The target was hydroxyacylglutathione hydrolase from Betaproteobacteria.

Target sequence: MNLVALPAFSDNYIWMLHDDRQAIVVDPGVAAPVLAALDARGLALGAILVTHHHPDHVGGLAGLRGRGQAPLLFCGDTLFSGGCGRLFEGTPAQMHQSLGRLAALPGNTRVCCAHEYTESNLRFAQAVEPANAALADYTTTCRQLRANGQPTLPSSIATELAVNPFMRCDAPDVISAARAQGAADSSGAAVLGALREWKNGFR

Starting minibinder sequence: SMTDAEAVELARLLAMVVALRLAESDDVYRKSYKFEWGGHRVTIVAEKEGDYAVAVYTARNLRTGRTVRRSVSERLR

Folding the sequences together gives this model.
């Protein structure tokens, strides 16, 4: 196992951990140095770990989409399938911006969340968007997986964009539900804030 | 798949990077990760405690159940 620092921007590094076949890349803020390092070493891109959603950490992800068939995303506590993390140390605007950056990733990006919260999160998602057919289908699939002792993770960015209300704050049905729950306006931050508060009290 | 020693080293190196990033951050106080890699389950839980970012990591062999748990730390900036 080798840990390599790839210089990026004037004062930052992209960390790459690799064996003789594949790499895990941490916080690829730009694609070019990562692509050059993978090519020079003959490595496949196996996974991307993100420690912060800021553009300096995720800005290169679109440029990397052609290197792995479906790279893994280790996003920690920020995103859960069907949900998002609590706002203990941030604002709704910060979380909305964070999820918006993750939403810009290629749809085939596989999402490895920290916890198996999917079924619980989908119950809330159904309360937000009861007419969402993709959500109904995903709920059925996840219920079957869990009944068979199988994980619901990894999910994908494409799945989360189709079913996760916290990544759908611009969808008319989500905006309408958030407004009914007290969102001050239809901005993404106000919608997300109302959804997060509703979920915090959701049974 | 990886040997147990290789999985522990992978978990250690990723935990070091996670701790470094947490120590550099102004707005993140805790991060956790859980994933499977090379026949092992890796967990990393990092948080700011006093003057340090402390990351506790595990590597569990999914075939044998053998688990190693260790930590690394990085001084806050």
């Amino acid at each position: 196992m080798n840990l390599v620092a790839l210089p990026a921007f004037s004062d930052n590094y992209i960390w790459m951990l690799h064996d003789d076949r594949q790499a895990i890349v941490v916080d690829p803020g730009v694609a070019a140095p990562v692509l050059a390092a993978l090519d020079a070493r003959g490595l496949a891109l196996g996974a991307i770990l993100v420690t912060h959603h800021h553009p300096d950490h995720v800005g290169g992800l679109a440029g990397l989409r052609g290197r792995g068939q479906a790279p893994l995303l280790f996003c920690g506590d920020t995103l859960f399938s069907g949900g998002c993390g609590r706002l203990f140390e941030g604002t709704p605007a910060q979380m909305h911006q964070s999820l918006g950056r993750l939403a810009a990733l290629p749809g085939n990006t596989r999402v490895c969340c920290a916890h198996e919260y999917t079924e619980s999160n989908l119950r809330f998602a159904q309360a937000v968007e009861p007419a969402n057919a993709a959500l109904a289908d995903y709920t059925t699939t996840c219920r079957q997986l869990r009944a068979n002792g199988q994980p619901t993770l990894p999910s994908s960015i494409a799945t989360e964009l189709a079913v996760n209300p916290f990544m759908r704050c611009d969808a008319p049905d989500v905006i309408s539900a958030a407004r009914a729950q007290g969102a001050a306006d239809s901005s993404g931050a106000a919608v997300l804030g109302a959804l997060r508060e509703w979920k915090n009290g959701f049974r | 798949s990886m040997t147990d020693a290789e999985a522990v080293e992978l978990a250690r190196l990723l935990a070091m990077v996670v701790a470094l990033r947490l120590a550099e951050s102004d707005d993140v106080y805790r991060k956790s990760y859980k994933f499977e890699w090379g026949g092992h389950r890796v967990t990393i839980v990092a948080e700011k405690e006093g003057d340090y970012a402390v990351a506790v990591y595990t590597a569990r062999n999914l075939r044998t159940g053998r688990t190693v748990r260790r930590s690394v730390s990085e001084r806050l900036r």

Nothing was measured at the bench; every structure and every change in binding described here was a model's prediction.

The first design introduced L14Y+R30K into the starting binder, which served as the initial reference, and the direction of predicted binding was steeply downward. L14, on the binder's first helix, had rested against target L17 and I24, whereas R30, on its first strand, had no steady partner. The mutant could not be placed on the target with confidence. Tyrosine may have been too bulky or polar for that aliphatic patch, although the two mutations were not separated.

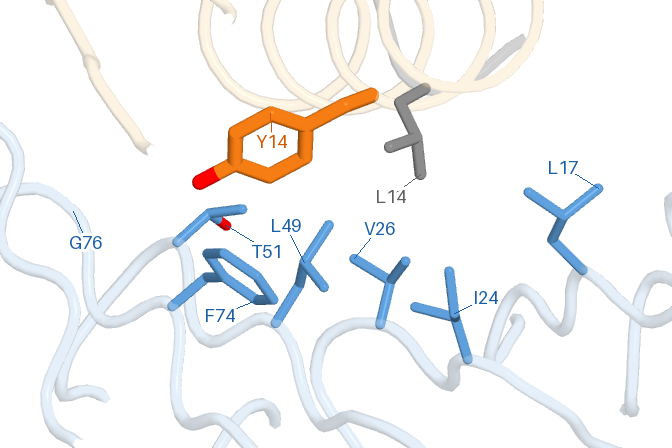
L14Y beside target L17, I24, V26, L49 and F74, with the old side chain in gray, the new one in orange and target residues in blue. Here and below, any dashes link polar atoms that lie close in one sampled model; the text follows the consensus of the predictions, so the two can differ.

The F35I mutant looked like a step backward in the predictions. Isoleucine at this first-strand position still met target F74, as phenylalanine had, but binder L14 lost contact with target I24 and binder S32 lost a backbone hydrogen bond to target D77. Replacing a flat ring with a branched side chain may have altered how the binder sat.

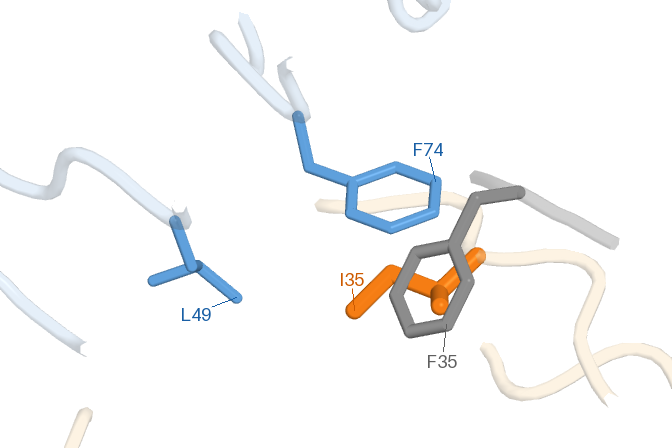
F35I with target L49 and F74.

For F35H, the short verdict was that binding was predicted to be far worse. The contact between binder F35 and target F74 gave way to a complex with no reliable arrangement. Histidine retains a flat ring but is smaller and more polar, which suggested that a ring alone did not satisfy this hydrophobic site.

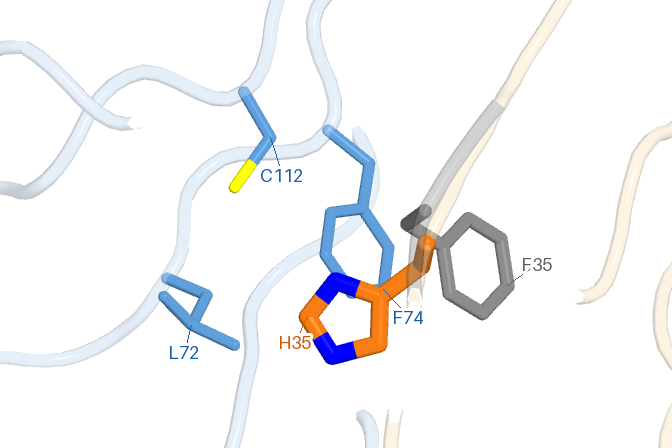
F35H laid onto the reference pose, with target L72, F74 and C112.

Set against the reference, the L14I+F35L variant was predicted to bind far more weakly. Binder I14 only grazed target L17, I24 and L49, where leucine had sat firmly against the first two. Binder L35 still reached target F74, but the hydrogen bonds from binder K31 to target T78 and from the binder's S32 backbone to target D77 disappeared. Both mutations preserved hydrophobicity, so shape was the likelier problem, at either position or both.

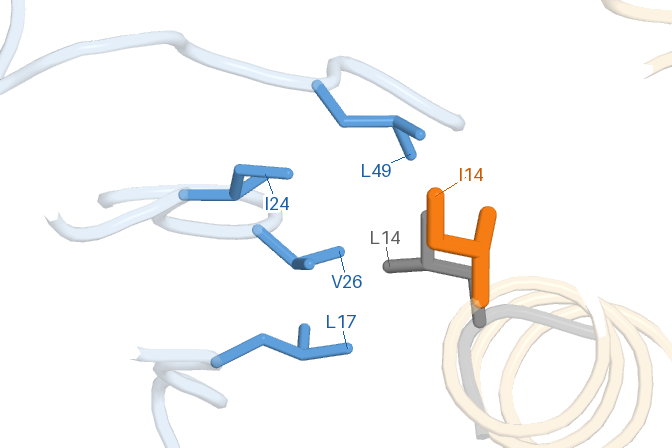
L14I with target L17, I24, V26 and L49.

Binding was next computed for L14M+D27K, which neither helped nor hurt appreciably. Flexible M14 kept the leucine's contacts with target L17 and I24 and extended to L49 and F74. In a binder loop, D27 had only brushed target H52 and E89; K27 lay against E89 and made a backbone hydrogen bond to it. Binder S25 also bonded to target E89, while binder K31 lost its bond to target T78. The added contacts brought no net advantage, and neither mutation was retained.

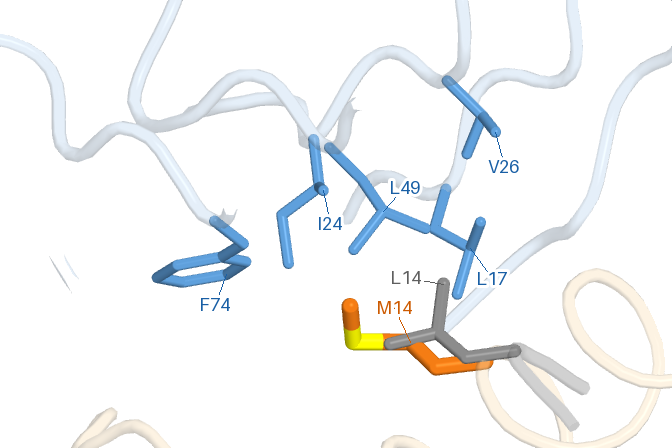
L14M with target L17, I24, V26, L49 and F74.

Following V56T, predicted binding was enhanced, and this design became the reference. Position 56 lay on the binder's third strand and made no steady target contact as either valine or threonine, so the contacts did not explain the gain. Threonine keeps the branched shape of valine while exchanging a methyl for a hydroxyl, and an indirect effect through the binder's own structure was possible.

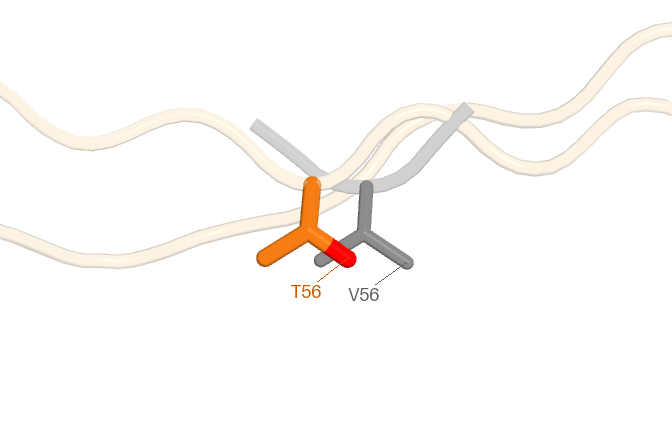
V56T, with no target residue close enough to be drawn.

With F35Y added to the new reference, predicted binding moved sharply downward. Binder F35 had been nestled against target F74 and C112, and the tyrosine variant yielded no trustworthy placement. The only addition was a hydroxyl at the tip of the ring, which implied that the site lacked either room for it or a hydrogen-bond partner to compensate for its burial.

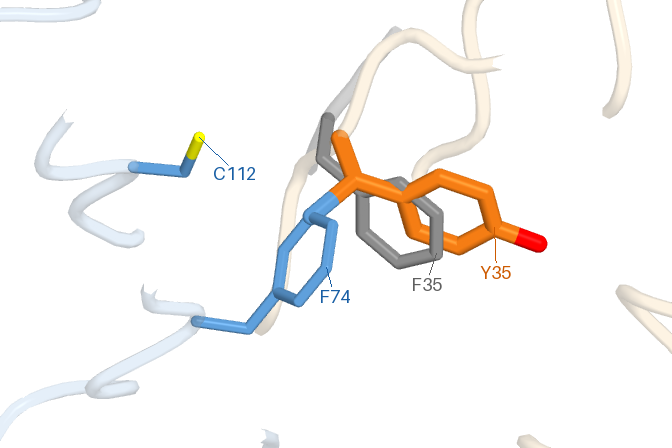
F35Y with target F74 and C112.

The R30H+F35L mutant appeared, by prediction, to be a long step backward. In this reference, binder R30 formed a salt bridge with target D77, which the shorter, mostly neutral histidine scarcely reached. Binder L35 kept target F74 but not C112, and the bond between the backbones of binder S32 and target D77 was lost. Either mutation could have contributed, although the result agreed with the earlier replacements of F35.

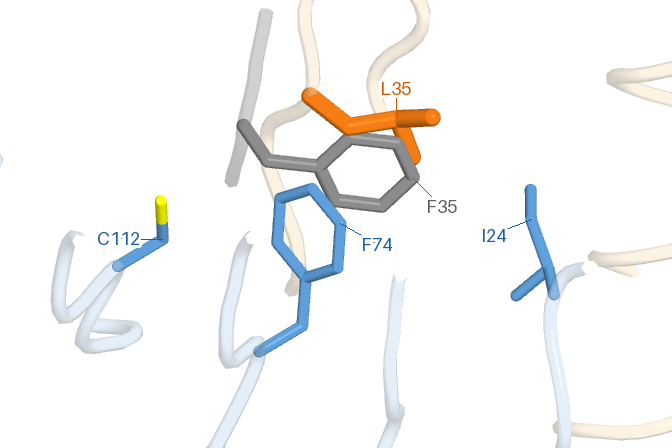
F35L with target I24, F74 and C112.

In brief, D27E was expected to leave binding about the same, and it was not kept. The binder's loop aspartate had hydrogen-bonded to target H52 and leaned on E89. Glutamate, with the same charge and one more methylene, preserved only the H52 bond. The backbone pairing of binder S32 with target D77 also lapsed, suggesting that this bond could be lost at little cost.

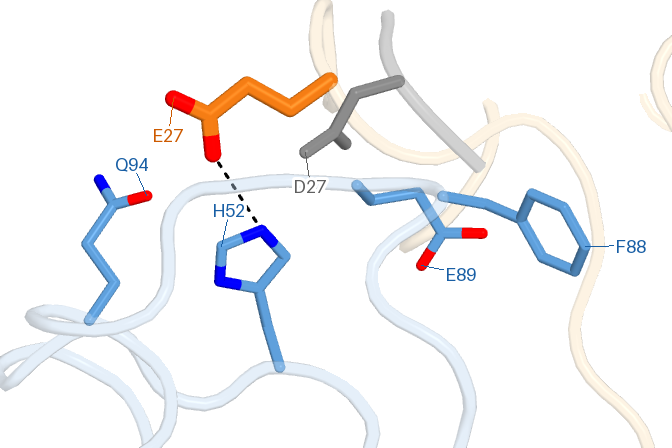
Binder mutation D27E with target H52, F88, E89 and Q94.

The E36N variant and the reference were predicted to bind about equally, so the reference stood. Although it lay between binder F35 and W37, position 36 merely skimmed target L72 with either side chain, consistent with the way neighboring strand residues face opposite sides. Binder K31 lost its bond to target T78, and binder S32 its backbone bonds to target D77, without an evident penalty.

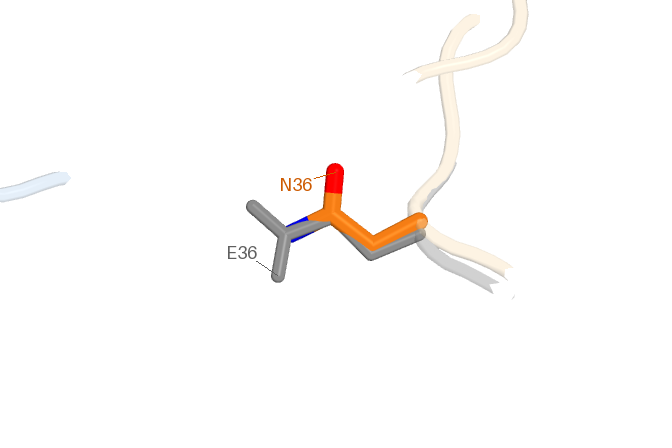
E36N, with no target residue near enough to be shown.

When binding was modelled for L13T+Y33M, the pair hurt it severely. L13, on the binder's first helix, had covered target L3 and L17. Y33, on the first strand, had lain across target L49, T51, F74, C75 and G76 while hydrogen-bonding to the V50 backbone. No dependable complex emerged for the mutant. Shrinking one hydrophobic side chain and removing an aromatic ring probably cost too much packing, but the share of each was unknown.

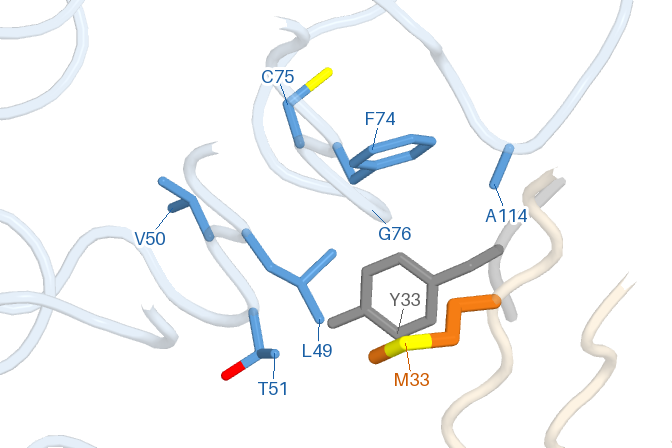
Y33M with target L49, V50, T51, F74, C75 and G76.

After F35V, predicted binding was greatly reduced. Valine stayed in touch with target F74 but no longer reached C112, and the losses spread to the binder's first helix, where L10, L14 and R21 parted from target L17, I24 and T51, respectively. As with isoleucine, a change on the strand was felt on the helix, which suggested that the full phenyl ring helped to seat both against the target.

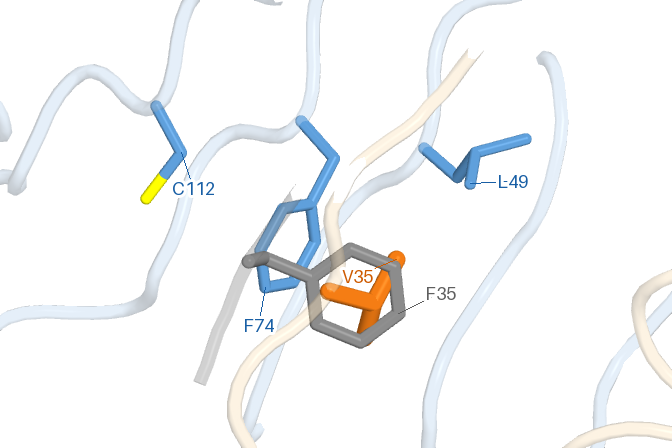
F35V with target L49, F74 and C112.

For E9Q+L14K, the direction of predicted binding was strongly downward. Of these two residues on the binder's first helix, E9 had hardly touched target M1, whereas L14 had engaged target L17 and I24. The mutant's position on the target was left uncertain. A charged lysine facing that nonpolar patch was the more plausible cause, since burying a charge strips it of water, though neither mutation was tested alone.

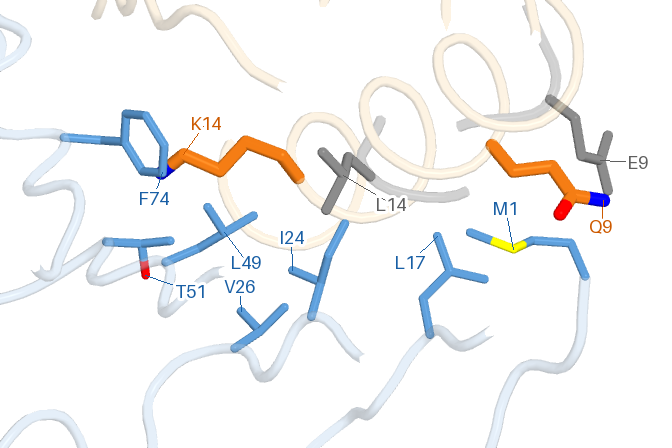
L14K and E9Q with target M1, L17, I24, V26, L49 and F74.

The L20M+K31R mutant looked like an improvement in the predictions and became the reference, with V56T carried along. On the binder's first helix, methionine rested on target W15 just as leucine had. On the first strand, arginine kept the lysine's hydrogen bond to the target T51 backbone, gave up the packing against T51 and the bond to T78, and formed a salt bridge with target E89. The longer reach and broad charged head of arginine may have let it serve a backbone group and a carboxylate together, but the gain could not be assigned to either mutation alone.

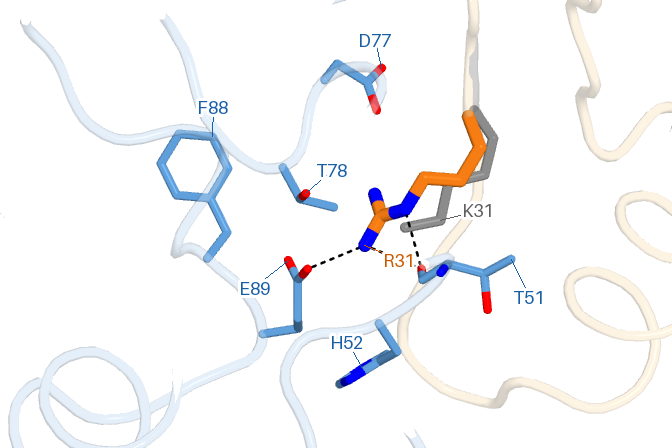
K31R with target T51, H52, D77, T78 and E89.

Put briefly, E36K was expected to bind worse. Lysine, like glutamate before it, made only glancing contact with target L72 from the binder's first strand, so the contacts offered no explanation. Because neutral asparagine had been tolerated here, the arrival of a positive charge seemed a likelier cause than the loss of a negative one.

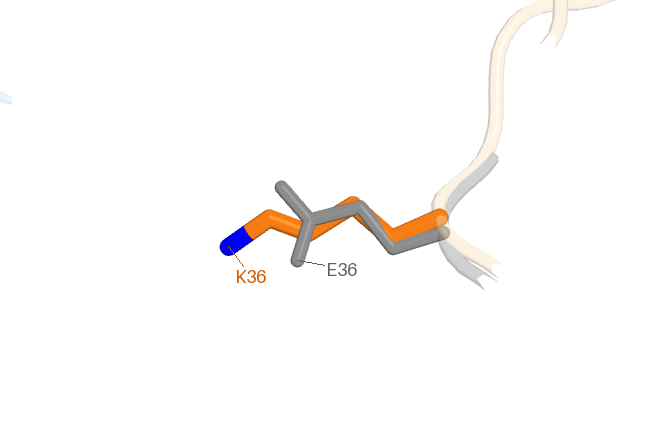
E36K, with no target residue close enough to appear.

Compared with the reference, the L10Y+S32A variant was predicted to bind much more weakly. L10, on the binder's first helix, had contacted only target M1; tyrosine added L17, I24 and a hydrogen bond to the D19 backbone. On the binder's first strand, A32 still made a backbone bond with target D77 but lacked the hydroxyl through which serine had bonded to target D77 and H115. The loss of those polar links may have outweighed the new contacts, or the larger ring may itself have fitted poorly.

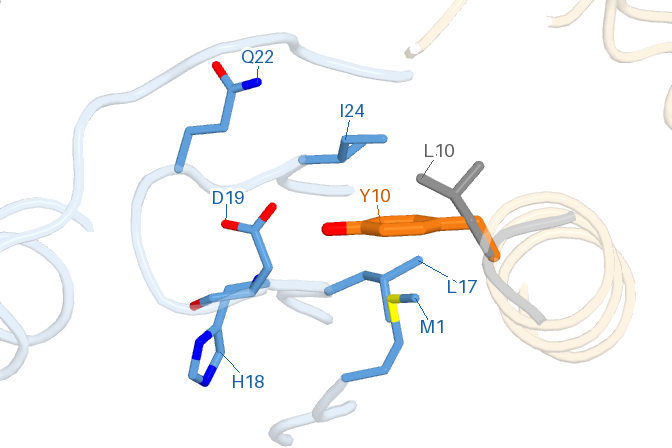
L10Y with target M1, L17, D19 and I24.

Binding was computed for M16Y+Y33W, which made no appreciable difference, and the reference was retained. M16, on the binder's first helix, had no steady partner, whereas tyrosine reached target L3. Binder W33 preserved the tyrosine's contacts with target L49, F74 and G76 and the hydrogen bond to the V50 backbone, while its packing shifted from V50 to T51. Binder V18 also met target T51. Tryptophan, like tyrosine, combines an aromatic face with a hydrogen-bond donor, which probably allowed it to fill the same role, although the two mutations could have offset each other.

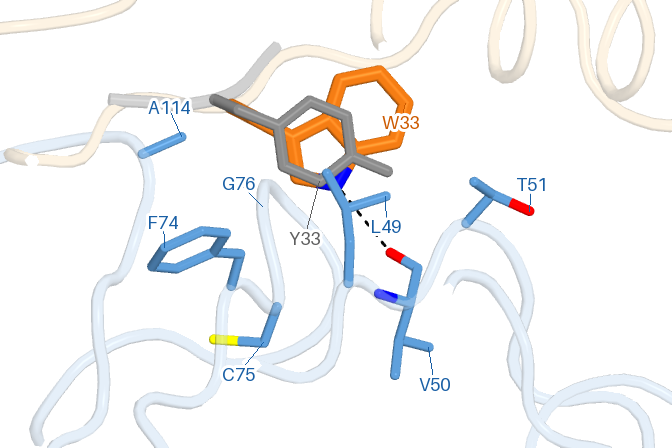
Y33W with target L49, V50, T51, F74 and G76.

The best design overall carried L20M+K31R+V56T. It was predicted to bind better than the starting minibinder, and its interface was modelled with confidence.

Final minibinder sequence: SMTDAEAVELARLLAMVVAMRLAESDDVYRRSYKFEWGGHRVTIVAEKEGDYAVATYTARNLRTGRTVRRSVSERLR

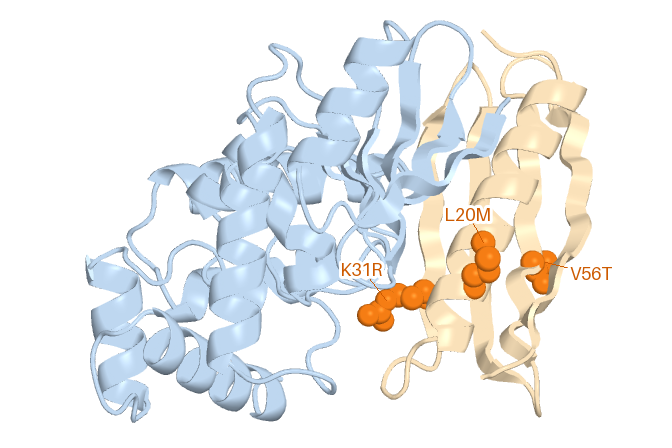
The whole final complex, with the target in pale blue, the binder in pale orange and the side chains changed by L20M+K31R+V56T as orange spheres.

Taken together, the predictions favored a binder that covered the target's hydrophobic strands with an aliphatic helix face and a row of aromatic side chains. On the helix, binder L10, L13, L14, V17 and M20 lay over target M1, L3, W15, L17, I24 and V26. Position 14 appeared to suit leucine or methionine; designs with tyrosine, isoleucine or lysine there fared far worse, though each carried a second mutation. On the strand, binder Y33, F35 and W37 all converged on target F74. Position 33 seemed to call for an aromatic residue able to donate a hydrogen bond to the target V50 backbone, while position 35 favored phenylalanine over every smaller, branched or more polar replacement tried.

Beside this core, the favored design offered polar partners to the target's acidic residues: binder R21 to target D27, binder R31 to target E89, and the binder's S32 hydroxyl to target D77 and also H115. Binder V17, R21 and W37 were never varied, so their importance rested on contacts alone. The predictions argued against lysine at binder position 36, against charge facing the hydrophobic patch and, most clearly, against giving up the phenylalanine at position 35.